Designing a small binder for a winged helix protein

Arginine-rich surfaces pose an awkward chemical problem. Their side chains are long, charged and comfortable in water, so a partner has to repay the cost of burying them. The site here, on a winged helix-turn-helix transcriptional regulator from Salinigranum, mixed arginines with small hydroxyl side chains and a few nonpolar ones.

The target sequence was: MTLDTDQQAAWHDLADVLGAKYAPHVLFALDADDRRFSNLRRELDVTSSTLSRRLDALSCRGLVSRRVAATSPPTTWYTLTDAGRDVVAALSTIDDRARVVPCGDGTCAHLSSPASLDCCD

The starting minibinder, 91 residues long, was: PSEEVRREMLDLLRENFPEDDAGRRAVEERIEEGVVPRLIRLIDEGGEGAFAAFAEILNLPAEDEEEEDQMVSAALILYVFLQRRAEEENN

The two are predicted to dock like this:
Amino acid sequence: MTLDTDQQAAWHDLADVLGAKYAPHVLFALDADDRRFSNLRRELDVTSSTLSRRLDALSCRGLVSRRVAATSPPTTWYTLTDAGRDVVAALSTIDDRARVVPCGDGTCAHLSSPASLDCCD
Amino acid sequence: PSEEVRREMLDLLRENFPEDDAGRRAVEERIEEGVVPRLIRLIDEGGEGAFAAFAEILNLPAEDEEEEDQMVSAALILYVFLQRRAEEENN
């Protein structure tokens, strides 16, 4: 399949946002239920600064929205948009079927000896 | 101008949050420290990451998760207020 210019740009944008550390983890957490900021921070075990940047990036790209509930005092919730739910559904199919070999474990899984191949170097 | 905005921001917190709300008090303290011009500049620049930077300027150490969530709510309400004000000034 060959992507046209508009499709290439869309995939580039998606790869940028999903490639950020914790971005898919935030999306999966929100797929289960709407979350408060502190719920996400604790579940992901990240700093508040890191989480804030991820939520802002996901919101800017239209995958997450921020909702202020009319309680007293007001409460803020993070939710998936329709586009965010579509992305999570796609990621879920991948998660079941593909494994990515960790590069930093010294060698590619299929190498049997110190070969001339430098898949991680 | 920044003094008028500062006063409006404090009024907005008072209108939406009870006096004993820890998040309100934490954010009010930052506003009294004179951060409003920086917040206005962030809104004027806009772009991806603007709210995260906004929240970091207002960020005070939270004692627990409830205070953290209260501070996020207060920050978001002020962020939306400043965005709306900036849009009105461009008309």

All structures were computed, and every effect on binding was judged by a model's interface score, without experiments. Each mutant was built from the best design so far and compared with it.

The first mutant swapped E to D at position 48, D to Q at position 69 and L to S at position 76. It was predicted to bind far worse. Binder E48 had formed a salt bridge with target R61, binder D69 had hydrogen-bonded to target F37 and S38, and binder L76 had rested against target R66 and V68. The mutant had no reliable pose, so new contacts could not be read and no single swap could be blamed.

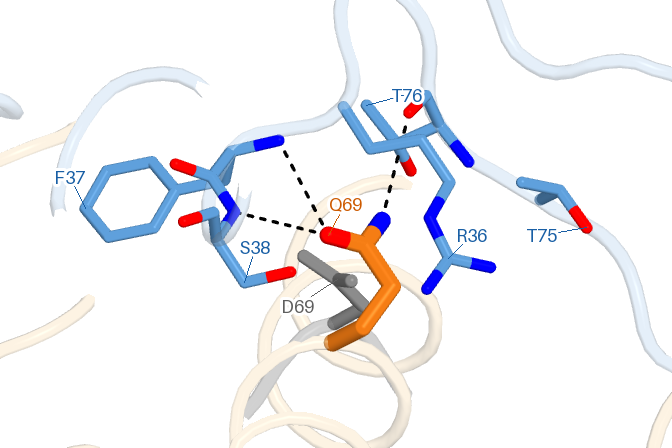
D to Q at position 69, with the old side chain gray, the new one orange, and target residues including R36, F37 and S38 blue. The close-ups each come from a single predicted structure, whose polar contacts are dashed; only those that persist from model to model count as bonds in the text.

Next came F to W at position 51, E to D at position 68 and V to A at position 72, and the modelled interface deteriorated sharply. Binder F51 had leaned on target R66, while binder E68 and V72 both touched target F37. Shortening those two may have left that ring poorly covered, though the larger tryptophan could also have been responsible.

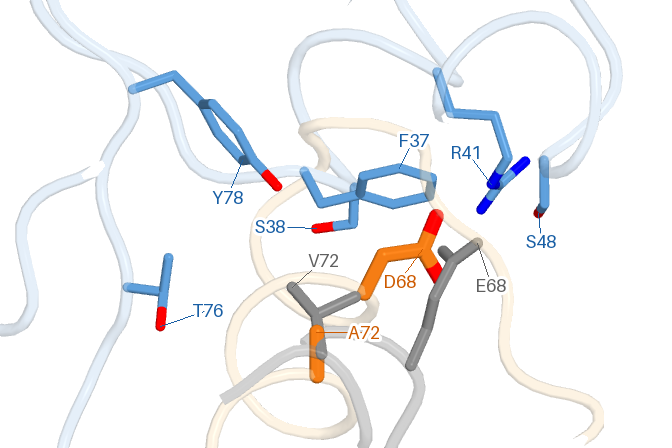
E to D at position 68 and V to A at position 72, near target F37, R41 and S48.

A lone swap, E to R at position 65, brought a large predicted loss. The binder's glutamate had formed a salt bridge with target R42. Reversing the charge probably turned attraction into repulsion, and the model no longer placed the binder with confidence.

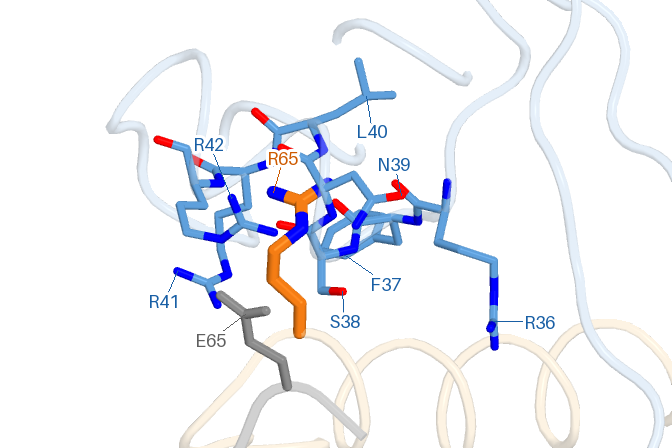
E to R at position 65, near target S38, R41 and R42.

With L to F at position 76, predicted affinity was essentially unchanged. The ring lay against target R66 and V68 as leucine had, suggesting room for a larger nonpolar group. Binder D69 gained a salt bridge with target R36, but the swap was not kept.

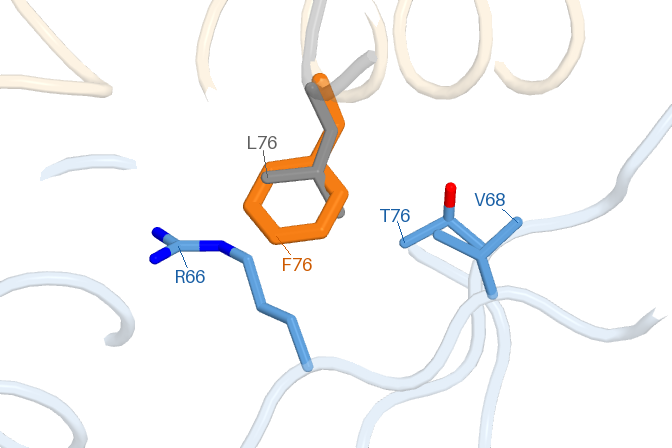
L to F at position 76, near target R66, V68 and T76.

Combining F to K at position 17, P to N at position 18 and A to S at position 52 gave a far inferior design by the score. Binder F17 and P18 had met the target's proline-rich loop at P73, and binder A52 had nestled against target S52 and R53. All three swaps added polarity, which may have spoiled that packing.

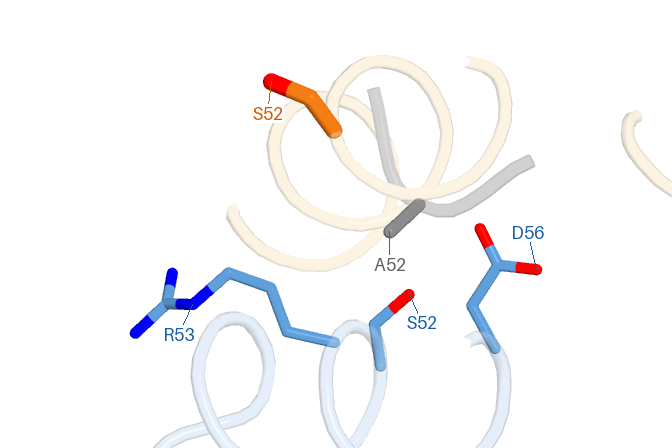
A to S at position 52, near target S52, R53 and D56.

For D to K at position 69, predicted affinity decreased steeply. The binder's aspartate had hydrogen-bonded to the backbone of target F37 and S38 and to the S38 hydroxyl. Lysine cannot accept such bonds, and it would bring positive charge up to target R36.

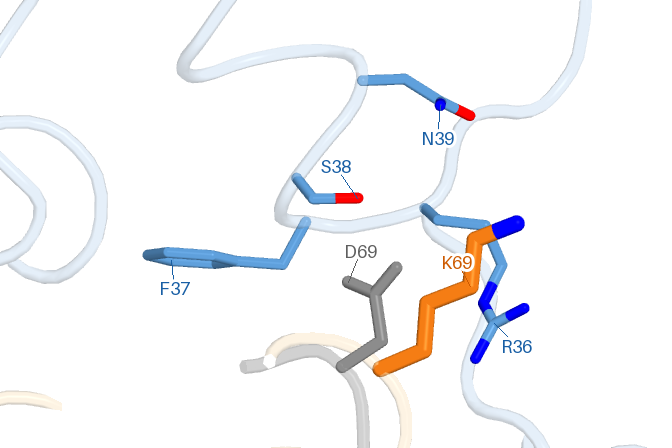
D to K at position 69, near target R36, F37 and S38.

Another mutant carried D to E at position 21, A to V at position 55 and S to Q at position 73. It was predicted to bind much worse. Binder D21 and A55 had only grazed the target, whereas binder S73 hydrogen-bonded to target P74 and T76. Glutamine may have been too long for that spot, but its effect was not isolated.

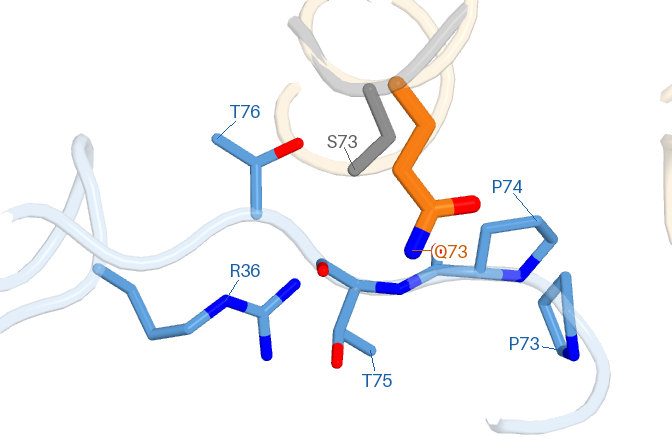
S to Q at position 73, near target R36, P74 and T76.

After E to R at position 68, the modelled interface deteriorated badly. The binder's glutamate had paired with target R41, hydrogen-bonded to target S48 and lain against target F37. Arginine would confront R41 with a like charge, a likely reason no convincing pose emerged.

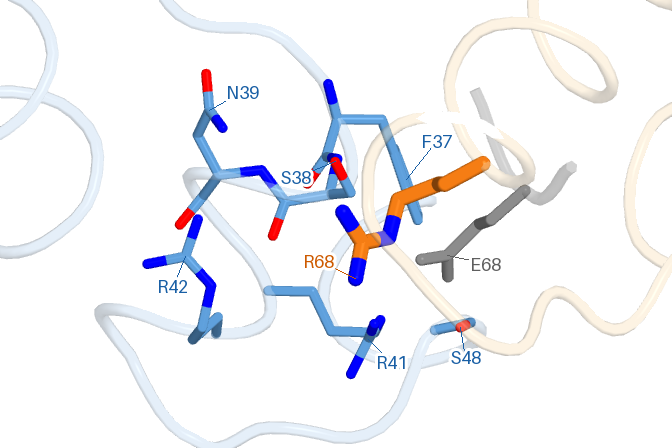
E to R at position 68, near target F37, R41 and S48.

Pairing G to K at position 49 with E to D at position 65 produced a large predicted loss. Binder G49 sat in a loop whose backbone hydrogen-bonded to target D56. Glycine permits backbone shapes that lysine disfavors, so the loop may have been disturbed. The other swap preserved the charge facing target R42, though this mutant could not separate the two effects.

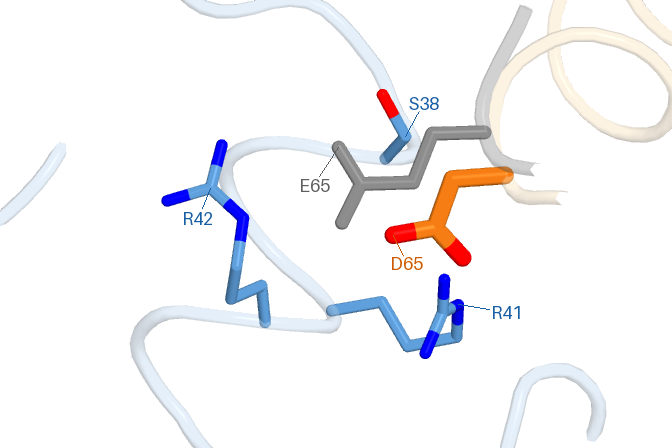
E to D at position 65, near target S38, R41 and R42.

The swaps F to Y at position 51, E to L at position 65 and E to D at position 68 were together far inferior by the score. Leucine removed the acid facing target R42, aspartate shortened the reach toward target R41 and S48, and tyrosine added a hydroxyl near target R66. Any of these could have mattered.

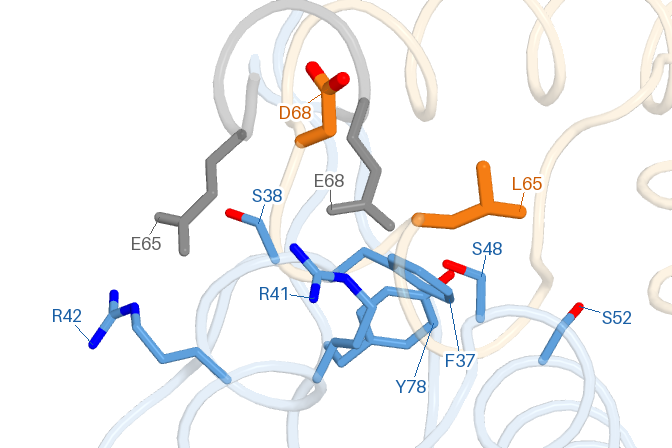
E to D at position 68 and E to L at position 65, near target R41, R42 and S48.

Swapping E to N at position 48 left predicted binding about level. Binder E48 had touched target A57 and C60 and paired with target R61, while asparagine made no lasting contact. That salt bridge was apparently dispensable. The starting design remained the best design so far.

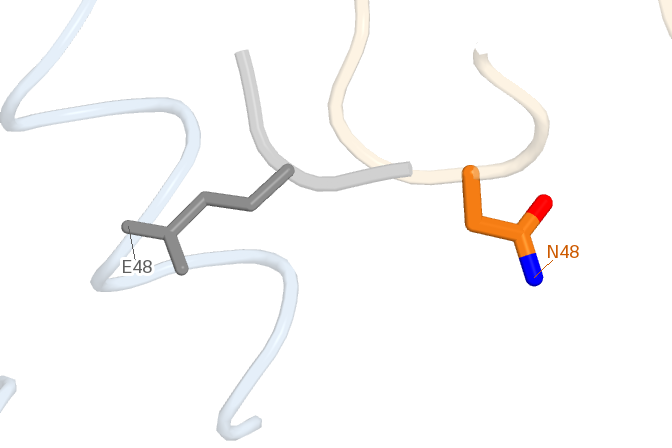
E to N at position 48, with no target residue close enough to be drawn.

With F to N at position 51 and A to K at position 52, predicted affinity decreased greatly. Both binder residues had hydrogen-bonded to target D56 through their backbones. Asparagine gave up the ring against target R66, and lysine may have crowded target S52 and R53, but there was no dependable pose to check.

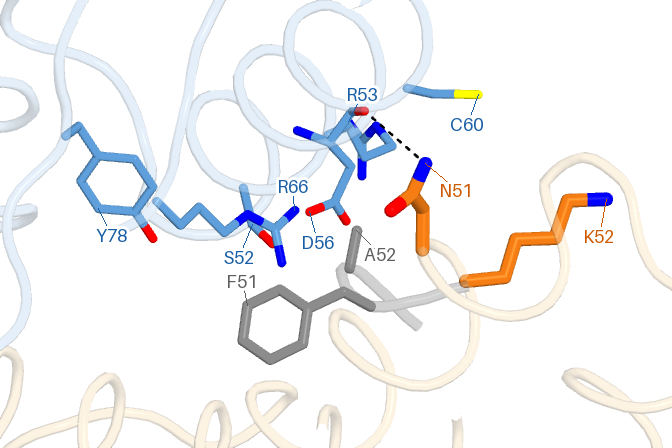
F to N at position 51 and A to K at position 52, near target R53, D56 and R66.

The following mutant made two swaps, A to Q at position 50 and V to Q at position 80, and the modelled interface improved. Binder Q50 kept the backbone hydrogen bond to target D56, binder Q80 brushed target V68, and binder N16 now met target P74. These small changes did not clearly explain the gain. Both swaps were carried forward.

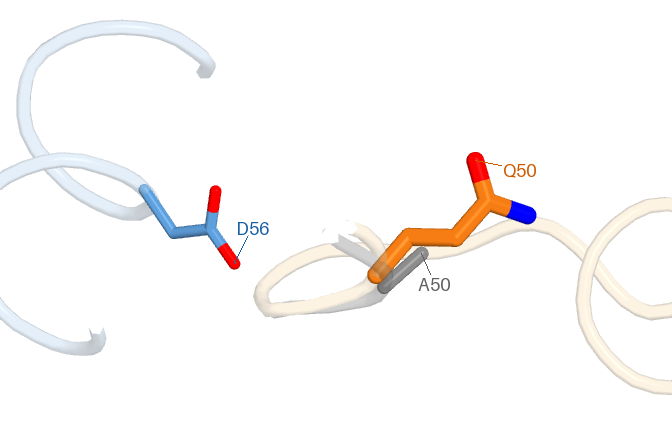
A to Q at position 50, near target D56.

On that background, S to D at position 73 gave a predicted gain. The aspartate gave up serine's hydrogen bond to target P74 but kept those to target T76, packed against target T75 and formed a salt bridge with target R36. Binder D69 also paired with R36, while binder I77 lost touch with target V68. A short acid seemed to suit this spot by combining hydrogen bonding with a complementary charge. This became the best design so far.

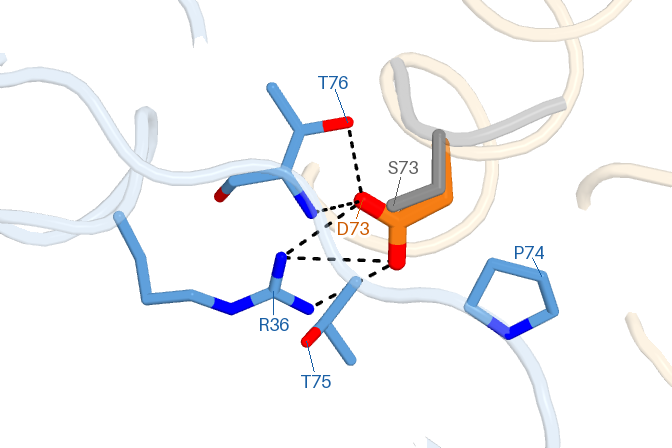
S to D at position 73, near target R36, T75 and T76.

Then came D to H at position 21, E to D at position 65 and L to M at position 76, and predicted affinity increased. Binder H21 packed against target P73, which aspartate had only skimmed. Binder D65 paired with both target R41 and R42, where glutamate had paired with R42 alone. Binder M76 stayed against target R66 and T76 but left target V68. All three were kept, with the credit undivided. Since D65 was acceptable here, lysine at position 49 became the likelier cause of the earlier loss.

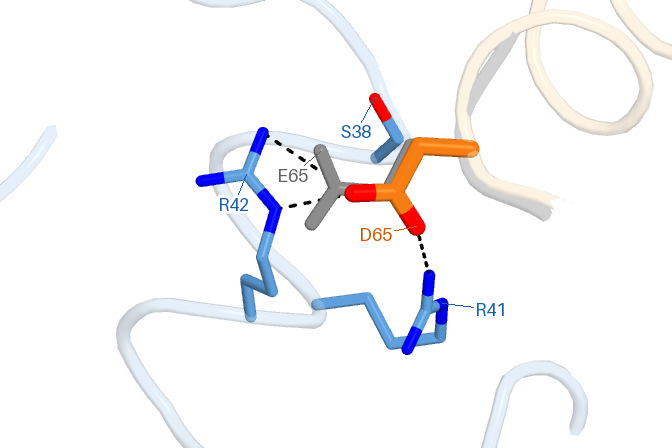
E to D at position 65, near target S38, R41 and R42.

Adding I to V at position 40 and A to L at position 55 made no real difference by the score. Binder position 40 stayed clear of the target, and binder L55 only brushed target S52. Neither swap was kept.

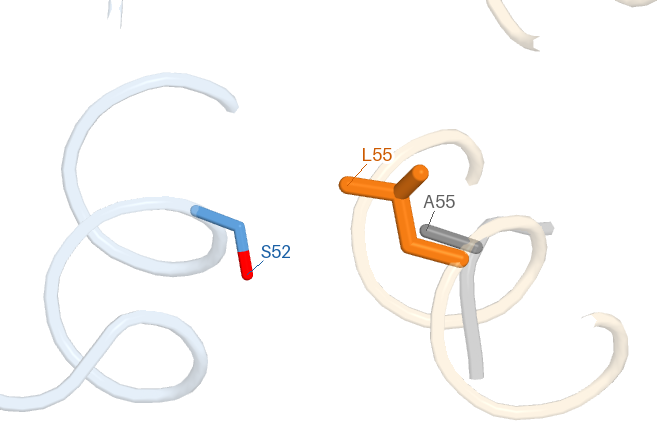
A to L at position 55, near target S52.

With V to R at position 72, predicted affinity held roughly steady. Like valine, the arginine lay against target F37, and it added a hydrogen bond to target S52. However, it lost valine's contact with target T76, and binder D73 lost a hydrogen bond to that threonine. The changes may have cancelled, and valine stayed.

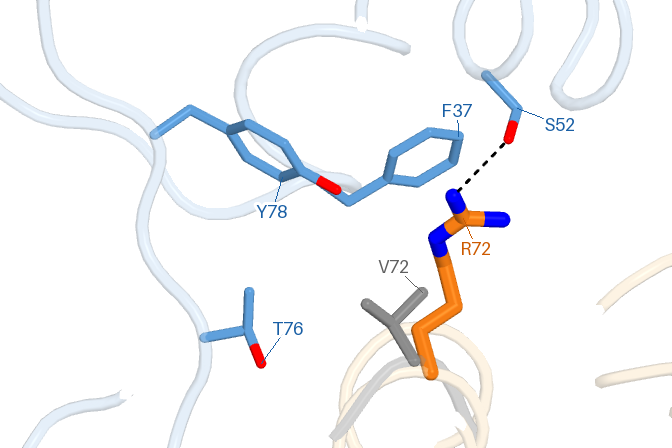
V to R at position 72, near target F37, S52 and T76.

The best design overall therefore carried H21, Q50, D65, D73, M76 and Q80. It had a confidently modelled interface and was predicted to bind far better than the start.

Its sequence was: PSEEVRREMLDLLRENFPEDHAGRRAVEERIEEGVVPRLIRLIDEGGEGQFAAFAEILNLPAEDDEEEDQMVDAAMILYQFLQRRAEEENN

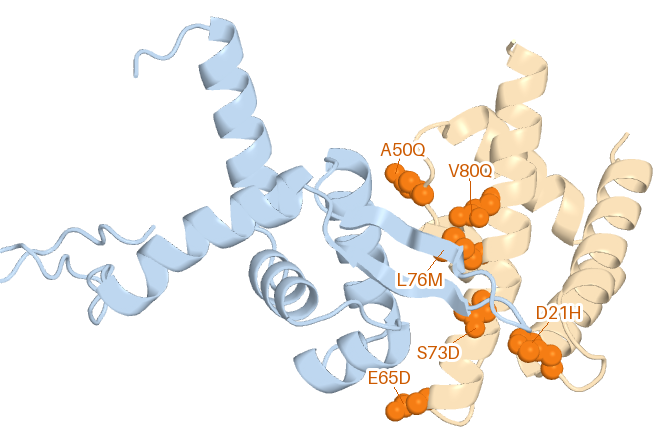
The final complex, with the target pale blue, the binder pale orange and the side chains that differ from the start as orange spheres.

The predictions favored, above all, a row of acids on the binder's fifth helix, facing target R36, R41 and R42. That meant aspartate or glutamate at position 65, glutamate at 68, and aspartate at 69 and 73. Positive charge at 65, 68 or 69 was the clearest thing to avoid, as each reversal alone caused a large predicted loss. Position 72 tolerated valine or arginine against target F37, and position 76 accepted sizeable nonpolar side chains against target R66.

Elsewhere, the favored designs kept binder G49, F51 and A52, where the backbone met target D56, and binder F17 and P18 against the target's proline loop. Those residues were only ever changed alongside others, so the case for preserving each was less certain.